Student: How can an antibody cover a site where oily side chains lie among charged groups and exposed loop backbone, without stranding polar atoms? The target is ParE, a plasmid stabilization protein from Caulobacter.

Target sequence: MGFRLSRKADEDIIRLYVEGAGQFGEAQAERYYADLRRTLSVLAAYPFAAREHTELRPPVRIHPFRSHIIVYVVDGEDILILRVRHALEDWQRDPR

Starting antibody Fv, numbered sequentially along each chain: VH: QITLKESGPTLVKPTQTLTLTCTVSGFSLTSSGFHWIRQPPGKALEWLGVILGNGDKYYNAAFMSRLTITKDNSKNQVVLTMNNMDPVDTATYYCARTEGFGLYFDYWGQGTLVTVSS VL: DIQMTQSPSSLSASVGDRVTITCKASQDISTMVAWYQQKPGKAPKLLIYDADTRFTGVPDRFSGSGYGTDFTFTISSLQPEDIATYFCQQYFLGPLTFGQGTKLEIK

Co-folded model of the target and the binder:
């Protein structure tokens, strides 16, 4: 059981790393990224821990991580990470 | 040393637009997120919104229709604009900074009391 | 929005007493809570973050604990300079929200 990143999720993670490294230095950005990847692996192991938000279109599962949220769906034996958005965004209006 | 200082009018009439300025010293505006938070007399703090180092902005949905946060990096200033003020908006307004990727506030301005009354 | 319900609303204690204040989150927020001290007419001052980590320069009589929905802030031996309002803040999801505070007075 594992996780896969959508194109948008991959771009989200690159942006948060590059911006974090520029703002806070590479050491802090590396720790944040390592912690994020660890969290994604935990979600892949327990894909149904976060409830499905069927009121959103499309329905997705949401897991907060520090200053970000992880938006994903269960896709067969894996999870598909759709987005990694800032926790303060109005992501309910545009979850994809 | 990092300091934050709010400035602007202390008295505003209902329906007017409030503009407050946070002057930042000892730190670059591109290296941190700067938040506006208010405290009505005797009540809990209310988070209004943020402008991040990269210029991205996020607002509390309760205020989003009348709130704008901007910054001027050359002047080290973060600006709050809040339209259509009402007596319930009477509060002490703070600007505050977060540490790194955290969303807790390690530096606060002194605050400025804004009274909205006829 | 995540509500932070704080208790008690006010508290009176003697110098040297152990003081305990609680916050309850309306949903699981892991350890993503901070605690602040606010003296009259002053800005809040960060004491604790990540539920149990003291901010730099904060005396060790201040501590925090908790996970999930129930969080505790403790002053192990109350000092006269600790007269203030104390409140919690969640940073699990936006909008960021705060407890209404506990006013601490010395008997």
């Amino acid at each position: 059981m594992g996780f896969r990143l959508s194109r948008k999720a991959d771009e989200d993670i690159i942006r948060l790393y590059v911006e974090g490294a520029g703002q806070f230095g590479e050491a802090q950005a590396e720790r944040y990224y390592a912690d994020l990847r660890r969290t994604l692996s935990v979600l892949a192991a327990y894909p149904f821990a976060a409830r499905e938000h069927t009121e959103l279109r499309p329905p997705v599962r949401i897991h907060p991580f520090r200053s970000h949220i992880i938006v994903y769906v269960v896709d067969g034996e894996d999870i598909l990470i759709l987005r990694v958005r800032h926790a303060l965004e109005d992501w309910q209006r545009d979850p994809r | 040393q990092i300091t934050l200082k709010e400035s602007g009018p202390t008295l505003v009439k209902p329906t007017q637009t409030l503009t407050l300025t946070c002057t930042v010293s000892g730190f670059s505006l591109t290296s941190s997120g700067f938040h506006w938070i208010r405290q009505p007399p005797g009540k809990a703090l209310e988070w209004l919104g943020v402008i991040l180092g990269n210029g991205d902005k996020y607002y509390n949905a309760a205020f989003m229709s009348r709130l704008t946060i901007t910054k001027d990096n050359s002047k080290n200033q973060v600006v709050l604009t809040m339209n259509n003020m009402d007596p319930v908006d009477t509060a002490t307004y703070y600007c505050a900074r977060t540490e790194g990727f955290g969303l807790y506030f390690d530096y606060w301005g002194q605050g400025t009391l804004v009274t909205v009354s006829s | 929005d995540i509500q932070m319900t704080q208790s008690p609303s006010s508290l009176s204690a003697s110098v040297g007493d152990r003081v305990t204040i609680t916050c309850k989150a309306s949903q699981d927020i892991s350890t993503m809570v901070a605690w602040y001290q606010q003296k009259p007419g002053k800005a809040p001052k960060l004491l604790i973050y990540d539920a149990d980590t003291r901010f730099t320069g904060v005396p060790d009589r201040f501590s925090g604990s908790g996970y999930g929905t129930d969080f505790t802030f403790t002053i192990s031996s109350l000092q006269p300079e600790d007269i203030a309002t104390y409140f919690c803040q969640q940073y699990f999801l936006g909008p960021l929200t705060f407890g209404q505070g506990t006013k601490l007075e010395i008997k």

Tutor: It needs both nonpolar packing and well-placed hydrogen bonds. All structures here are predicted, and the binding outcomes are computed from them, not measured. Initially, heavy F101 lies against a helical patch containing target F24 and Y32. Heavy W47, Y58 and L103 join light L96 around target L88, while light F92 meets target P64.

Student: What does heavy F101Y do?

Tutor: The modelled interaction gets stronger, making this variant the running best. In CDR-H3, tyrosine keeps the ring's contacts with target F24, Q28 and Y32 and the backbone hydrogen bond to target S67, but loses target G20. Its hydroxyl may suit the partly polar surroundings, though no new contact explains the gain.

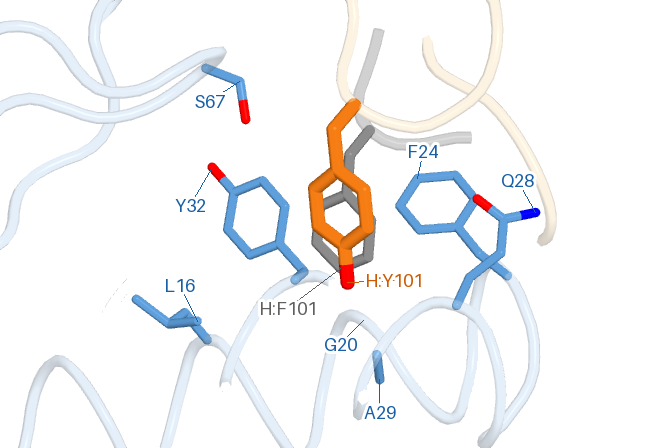
Heavy F101Y near target F24, Q28 and Y32, with the old side chain gray, the new one orange and target residues blue. The close-ups each come from a single predicted structure, whose polar contacts are dashed; only those that persist from model to model count as bonds in the text.

Student: And adding heavy Y101N with light S30Y?

Tutor: That strengthens the modelled interaction, and both mutations carry forward. Heavy N101 gives up the helical patch to touch and hydrogen-bond with target R66, which light M32 leaves. In CDR-L1, light Y30 reaches target H63 and P64, where serine had no stable partner. The added surface may offset the lost ring, but the two effects cannot be separated.

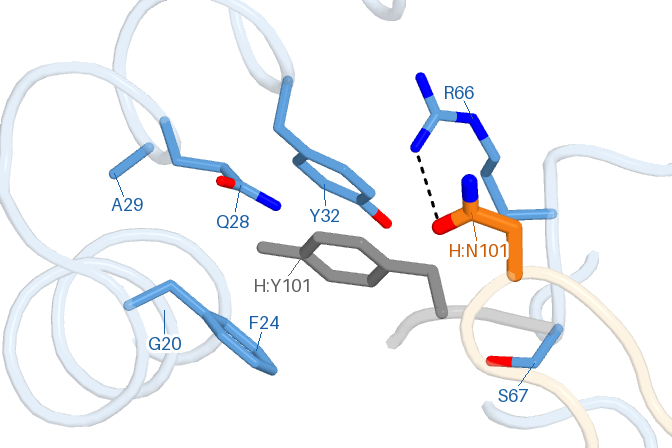
Heavy Y101N with target F24, Y32, R66 and S67.

Student: What about heavy N101Q with light Y30M?

Tutor: The modelled interaction is much weaker than in the running best. Heavy Q101 trades the hydrogen bond with target R66 for contact with target Y32 and a backbone bond to target S67. Light M30 still touches target H63 and P64, though a flexible chain may cover them less well than a ring.

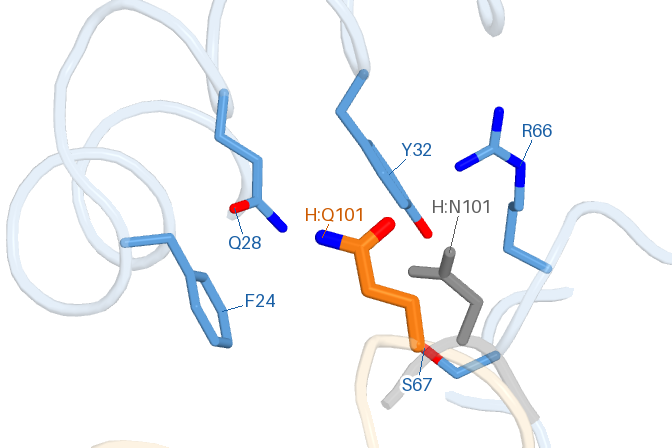
Heavy N101Q beside target Y32, R66 and S67.

Student: How does heavy L103Y with light Y30F fare?

Tutor: It greatly weakens the modelled interaction. Heavy Y103 keeps leucine's contacts with target S67 and L88, adds target A87 and hydrogen-bonds to target H86. Light F30 retains tyrosine's partners, so these contacts hardly explain the drop. Heavy D56 does come near target E19, and the two acids may repel.

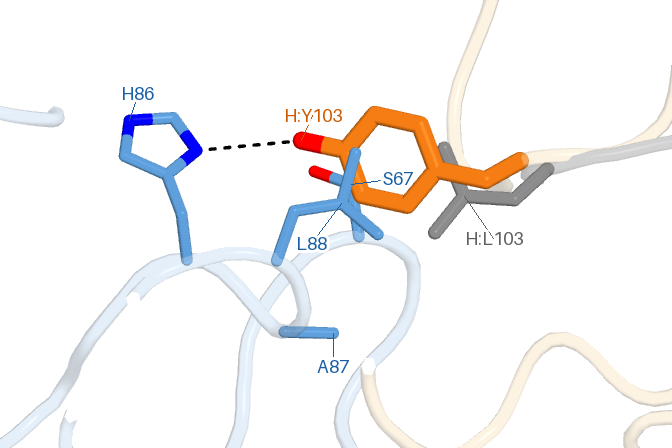
Heavy L103Y among target S67, H86, A87 and L88.

Student: What happens with light F92M/G94A, in CDR-L3?

Tutor: The modelled interaction becomes far weaker, and no reliable binding arrangement emerges. In the running best, light F92 rests on target I62 and P64, and light G94 shares a backbone hydrogen bond with target A87. Losing the ring or crowding that backbone with a methyl group could be responsible.

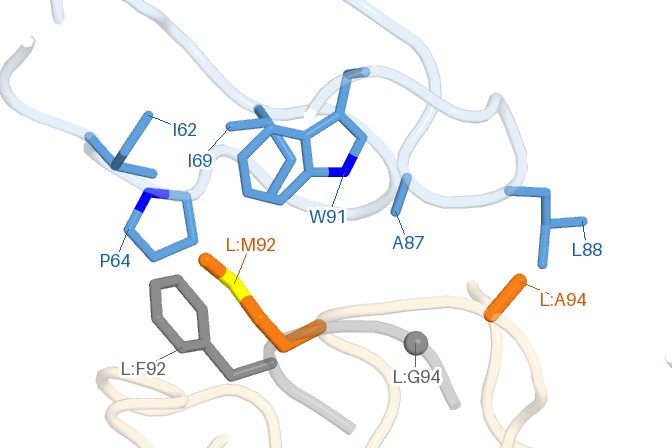
Light F92M/G94A with target I62, P64 and A87.

Student: And heavy G53L/N101F?

Tutor: This variant's modelled interaction is much weaker. In CDR-H2, heavy L53 touches target Q23, where glycine had no lasting contact. Heavy F101 exchanges target R66 for target G20, F24, Y32 and S67. Meanwhile, heavy L52 and Y58 lose target H86, and light L93 loses target I69, suggesting that the added bulk unsettles packing elsewhere.

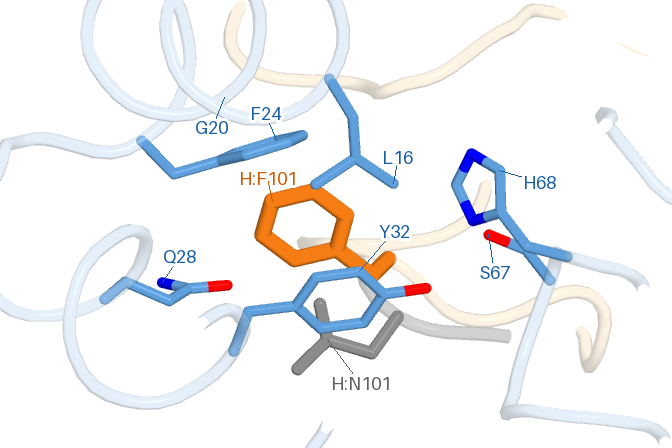
Heavy N101F near target G20, F24 and Y32, with the old binder laid onto the new pose.

Student: What comes of heavy L52K/Y58I?

Tutor: A far weaker modelled interaction, with the antibody's placement too uncertain to assign new contacts. Both original CDR-H2 residues lie against target H86, and heavy Y58 also covers target L88 and E89. Lysine may be costly to bury there, and isoleucine probably cannot span what the ring does.

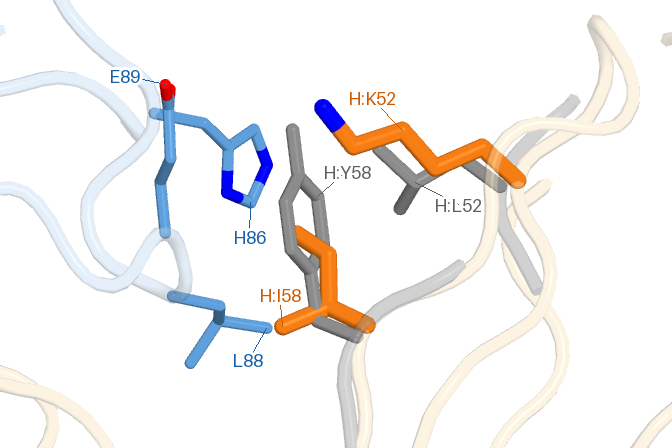
Heavy L52K/Y58I by target H86, L88 and E89, with the variant laid onto the earlier design's pose.

Student: How about heavy N101Y/G102N?

Tutor: The modelled interaction grows stronger, and this becomes the running best, still carrying light Y30. Heavy Y101 regains target F24 and Y32, touches target R66 and bonds backbone to backbone with target S67. Heavy N102, replacing a glycine without steady contacts, takes over the hydrogen bond to target R66. Heavy S31 and N54 also gain target F24 and Q23, respectively. The loop plausibly benefits from supplying a ring and a polar partner at once.

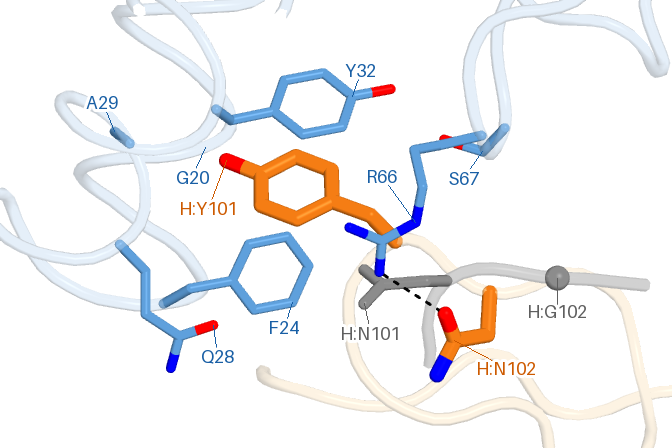
Heavy N101Y/G102N with target F24, Y32, R66 and S67.

Student: From there, what does heavy G53K/L103I do?

Tutor: It makes the modelled interaction much weaker. Heavy K53 touches target Q23 but lacks the backbone hydrogen bond that glycine makes there in the running best, and heavy N54 loses its own. Heavy I103 keeps target S67 but loses target L88, perhaps because isoleucine branches closer to the backbone. Either mutation could account for the drop.

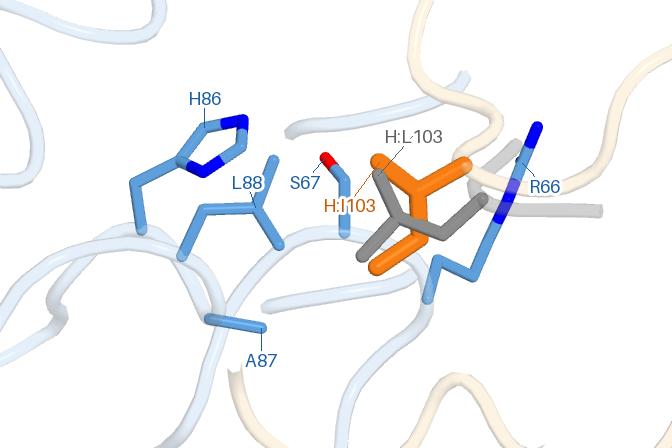
Heavy L103I near target S67, H86 and L88.

Student: And heavy Y101G/N102G?

Tutor: The modelled interaction weakens sharply. Packing against target F24 and Y32 disappears, as do the hydrogen bonds to target R66 and S67, leaving only glancing contact with that loop. Adjacent glycines may also make CDR-H3 more flexible and costlier to hold in place.

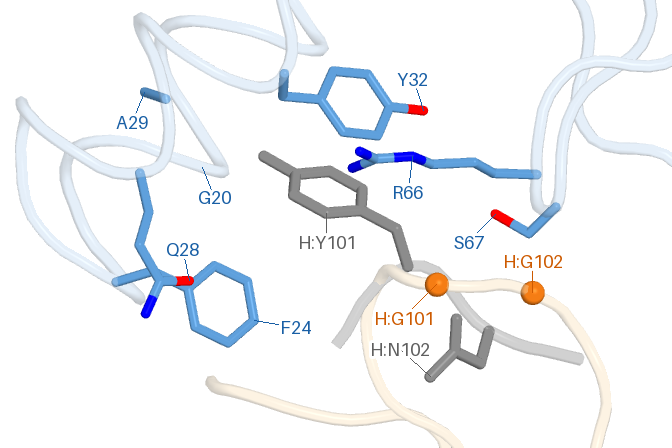
Heavy Y101G/N102G beside target F24, Y32, R66 and S67.

Student: What follows from heavy Y58N with light Y30H?

Tutor: The modelled interaction ends up far weaker. Heavy N58 hydrogen-bonds to target L88 and W91 but gives up target H86 and E89. Light H30 bonds to target H53 instead of the backbone of target R51, keeping the bond to target I62. The whole antibody shifts, and the new hydrogen bonds apparently fail to compensate for the disturbed fit.

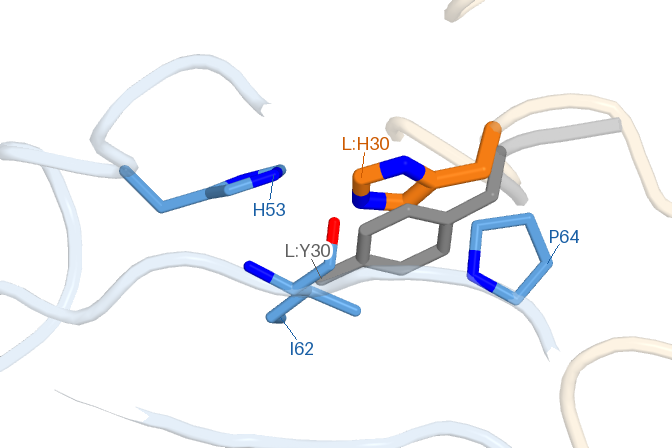
Light Y30H near target H53, I62 and P64, with the old binder laid onto the new pose.

Student: What about heavy G53S alone?

Tutor: The modelled interaction is essentially unchanged, so the running best keeps glycine. Serine hydrogen-bonds to target Q23, as glycine's backbone did, while heavy N54 loses its bond to target E19. A small polar residue seems tolerable here.

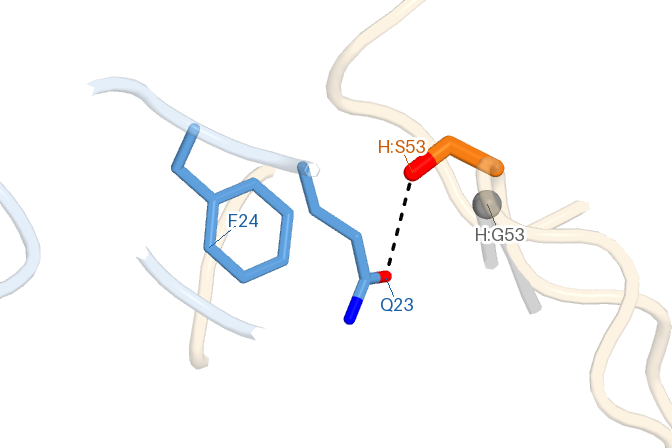
Heavy G53S with target Q23 and F24.

Student: And light Y30S/L93W?

Tutor: With these, the modelled interaction gets stronger, and both enter the running best. Light S30 keeps only target P64, surrendering tyrosine's hydrogen bonds. In CDR-L3, light L93 touched target I69, whereas light W93 spans target H53, I62 and W91. The broad indole ring probably outweighs the losses, although no variant tests it alone.

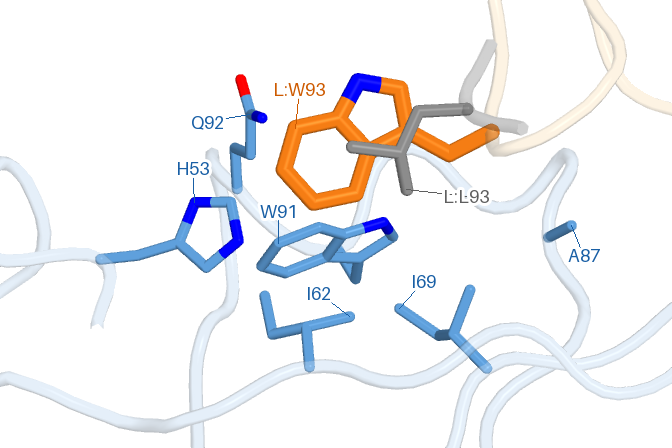
Light L93W among target H53, I62, I69 and W91.

Student: How does heavy G53A/Y101G compare?

Tutor: Its modelled interaction is much weaker. Heavy A53 only grazes target Q23, losing the hydrogen bond. Heavy G101 still bonds to target S67 but loses all the ring's packing, while heavy N102 and light M32 disengage from target R66. This suggests that backbone bonding cannot substitute for the ring, though the alanine may share the blame.

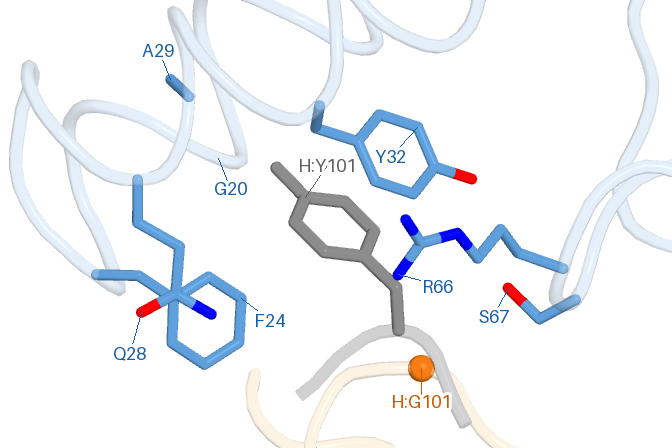
Heavy Y101G with target F24, Q28, Y32 and S67.

Student: What does heavy N102H with light M32W give?

Tutor: A weaker modelled interaction, so neither is kept. Heavy H102 loses asparagine's hydrogen bond to target R66 and finds no steady partner. In CDR-L1, light W32 keeps target P64 and R66 and adds target F65, but heavy Y101 loses its contacts with target G20 and R66 and its backbone pairing with target S67. The larger rings may crowd this corner.

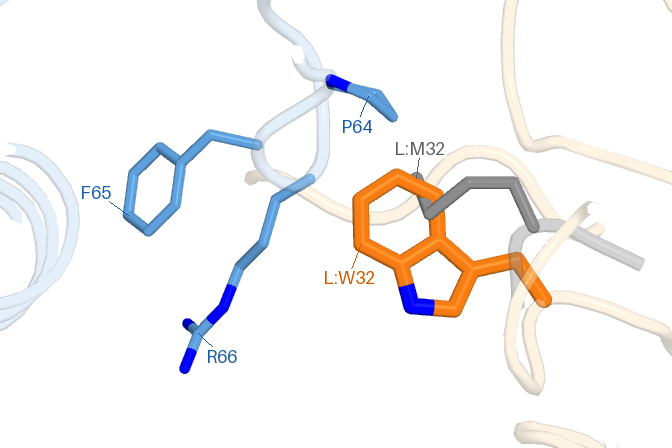
Light M32W beside target P64, F65 and R66.

Student: Which design is best overall?

Tutor: The one carrying heavy F101Y/G102N and light L93W, whose modelled interaction is far stronger than the starting design's.

Its sequence: VH: QITLKESGPTLVKPTQTLTLTCTVSGFSLTSSGFHWIRQPPGKALEWLGVILGNGDKYYNAAFMSRLTITKDNSKNQVVLTMNNMDPVDTATYYCARTEGYNLYFDYWGQGTLVTVSS VL: DIQMTQSPSSLSASVGDRVTITCKASQDISTMVAWYQQKPGKAPKLLIYDADTRFTGVPDRFSGSGYGTDFTFTISSLQPEDIATYFCQQYFWGPLTFGQGTKLEIK

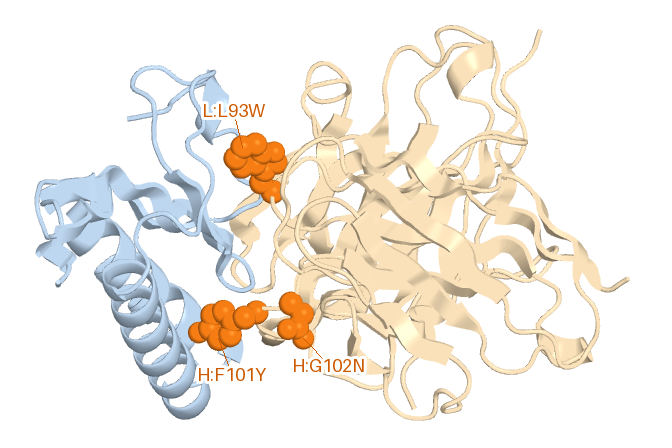
The final complex, with the target pale blue, the binder pale orange, and the side chains of heavy F101Y/G102N and light L93W as orange spheres.

Student: So what does this target want from a binder?

Tutor: The predictions favor aromatic packing supported by hydrogen bonds. That means tyrosine at heavy 101 against target F24 and Y32, a small amide at heavy 102 for target R66, and tryptophan at light 93 across target H53, I62 and W91. Of these, only the tyrosine is tested in isolation.

They also favor keeping heavy Y58 and L103 around target L88, light F92 on target I62 and P64, and light G94 against the backbone of target A87. Glycine or serine suits heavy 53, beside target Q23.

Judging from paired mutations, they disfavor bulk at heavy 53, glycine at heavy 101, and larger rings together at heavy 102 and light 32. Above all, they argue against adding a contact at the cost of the existing packing around target H86 and L88.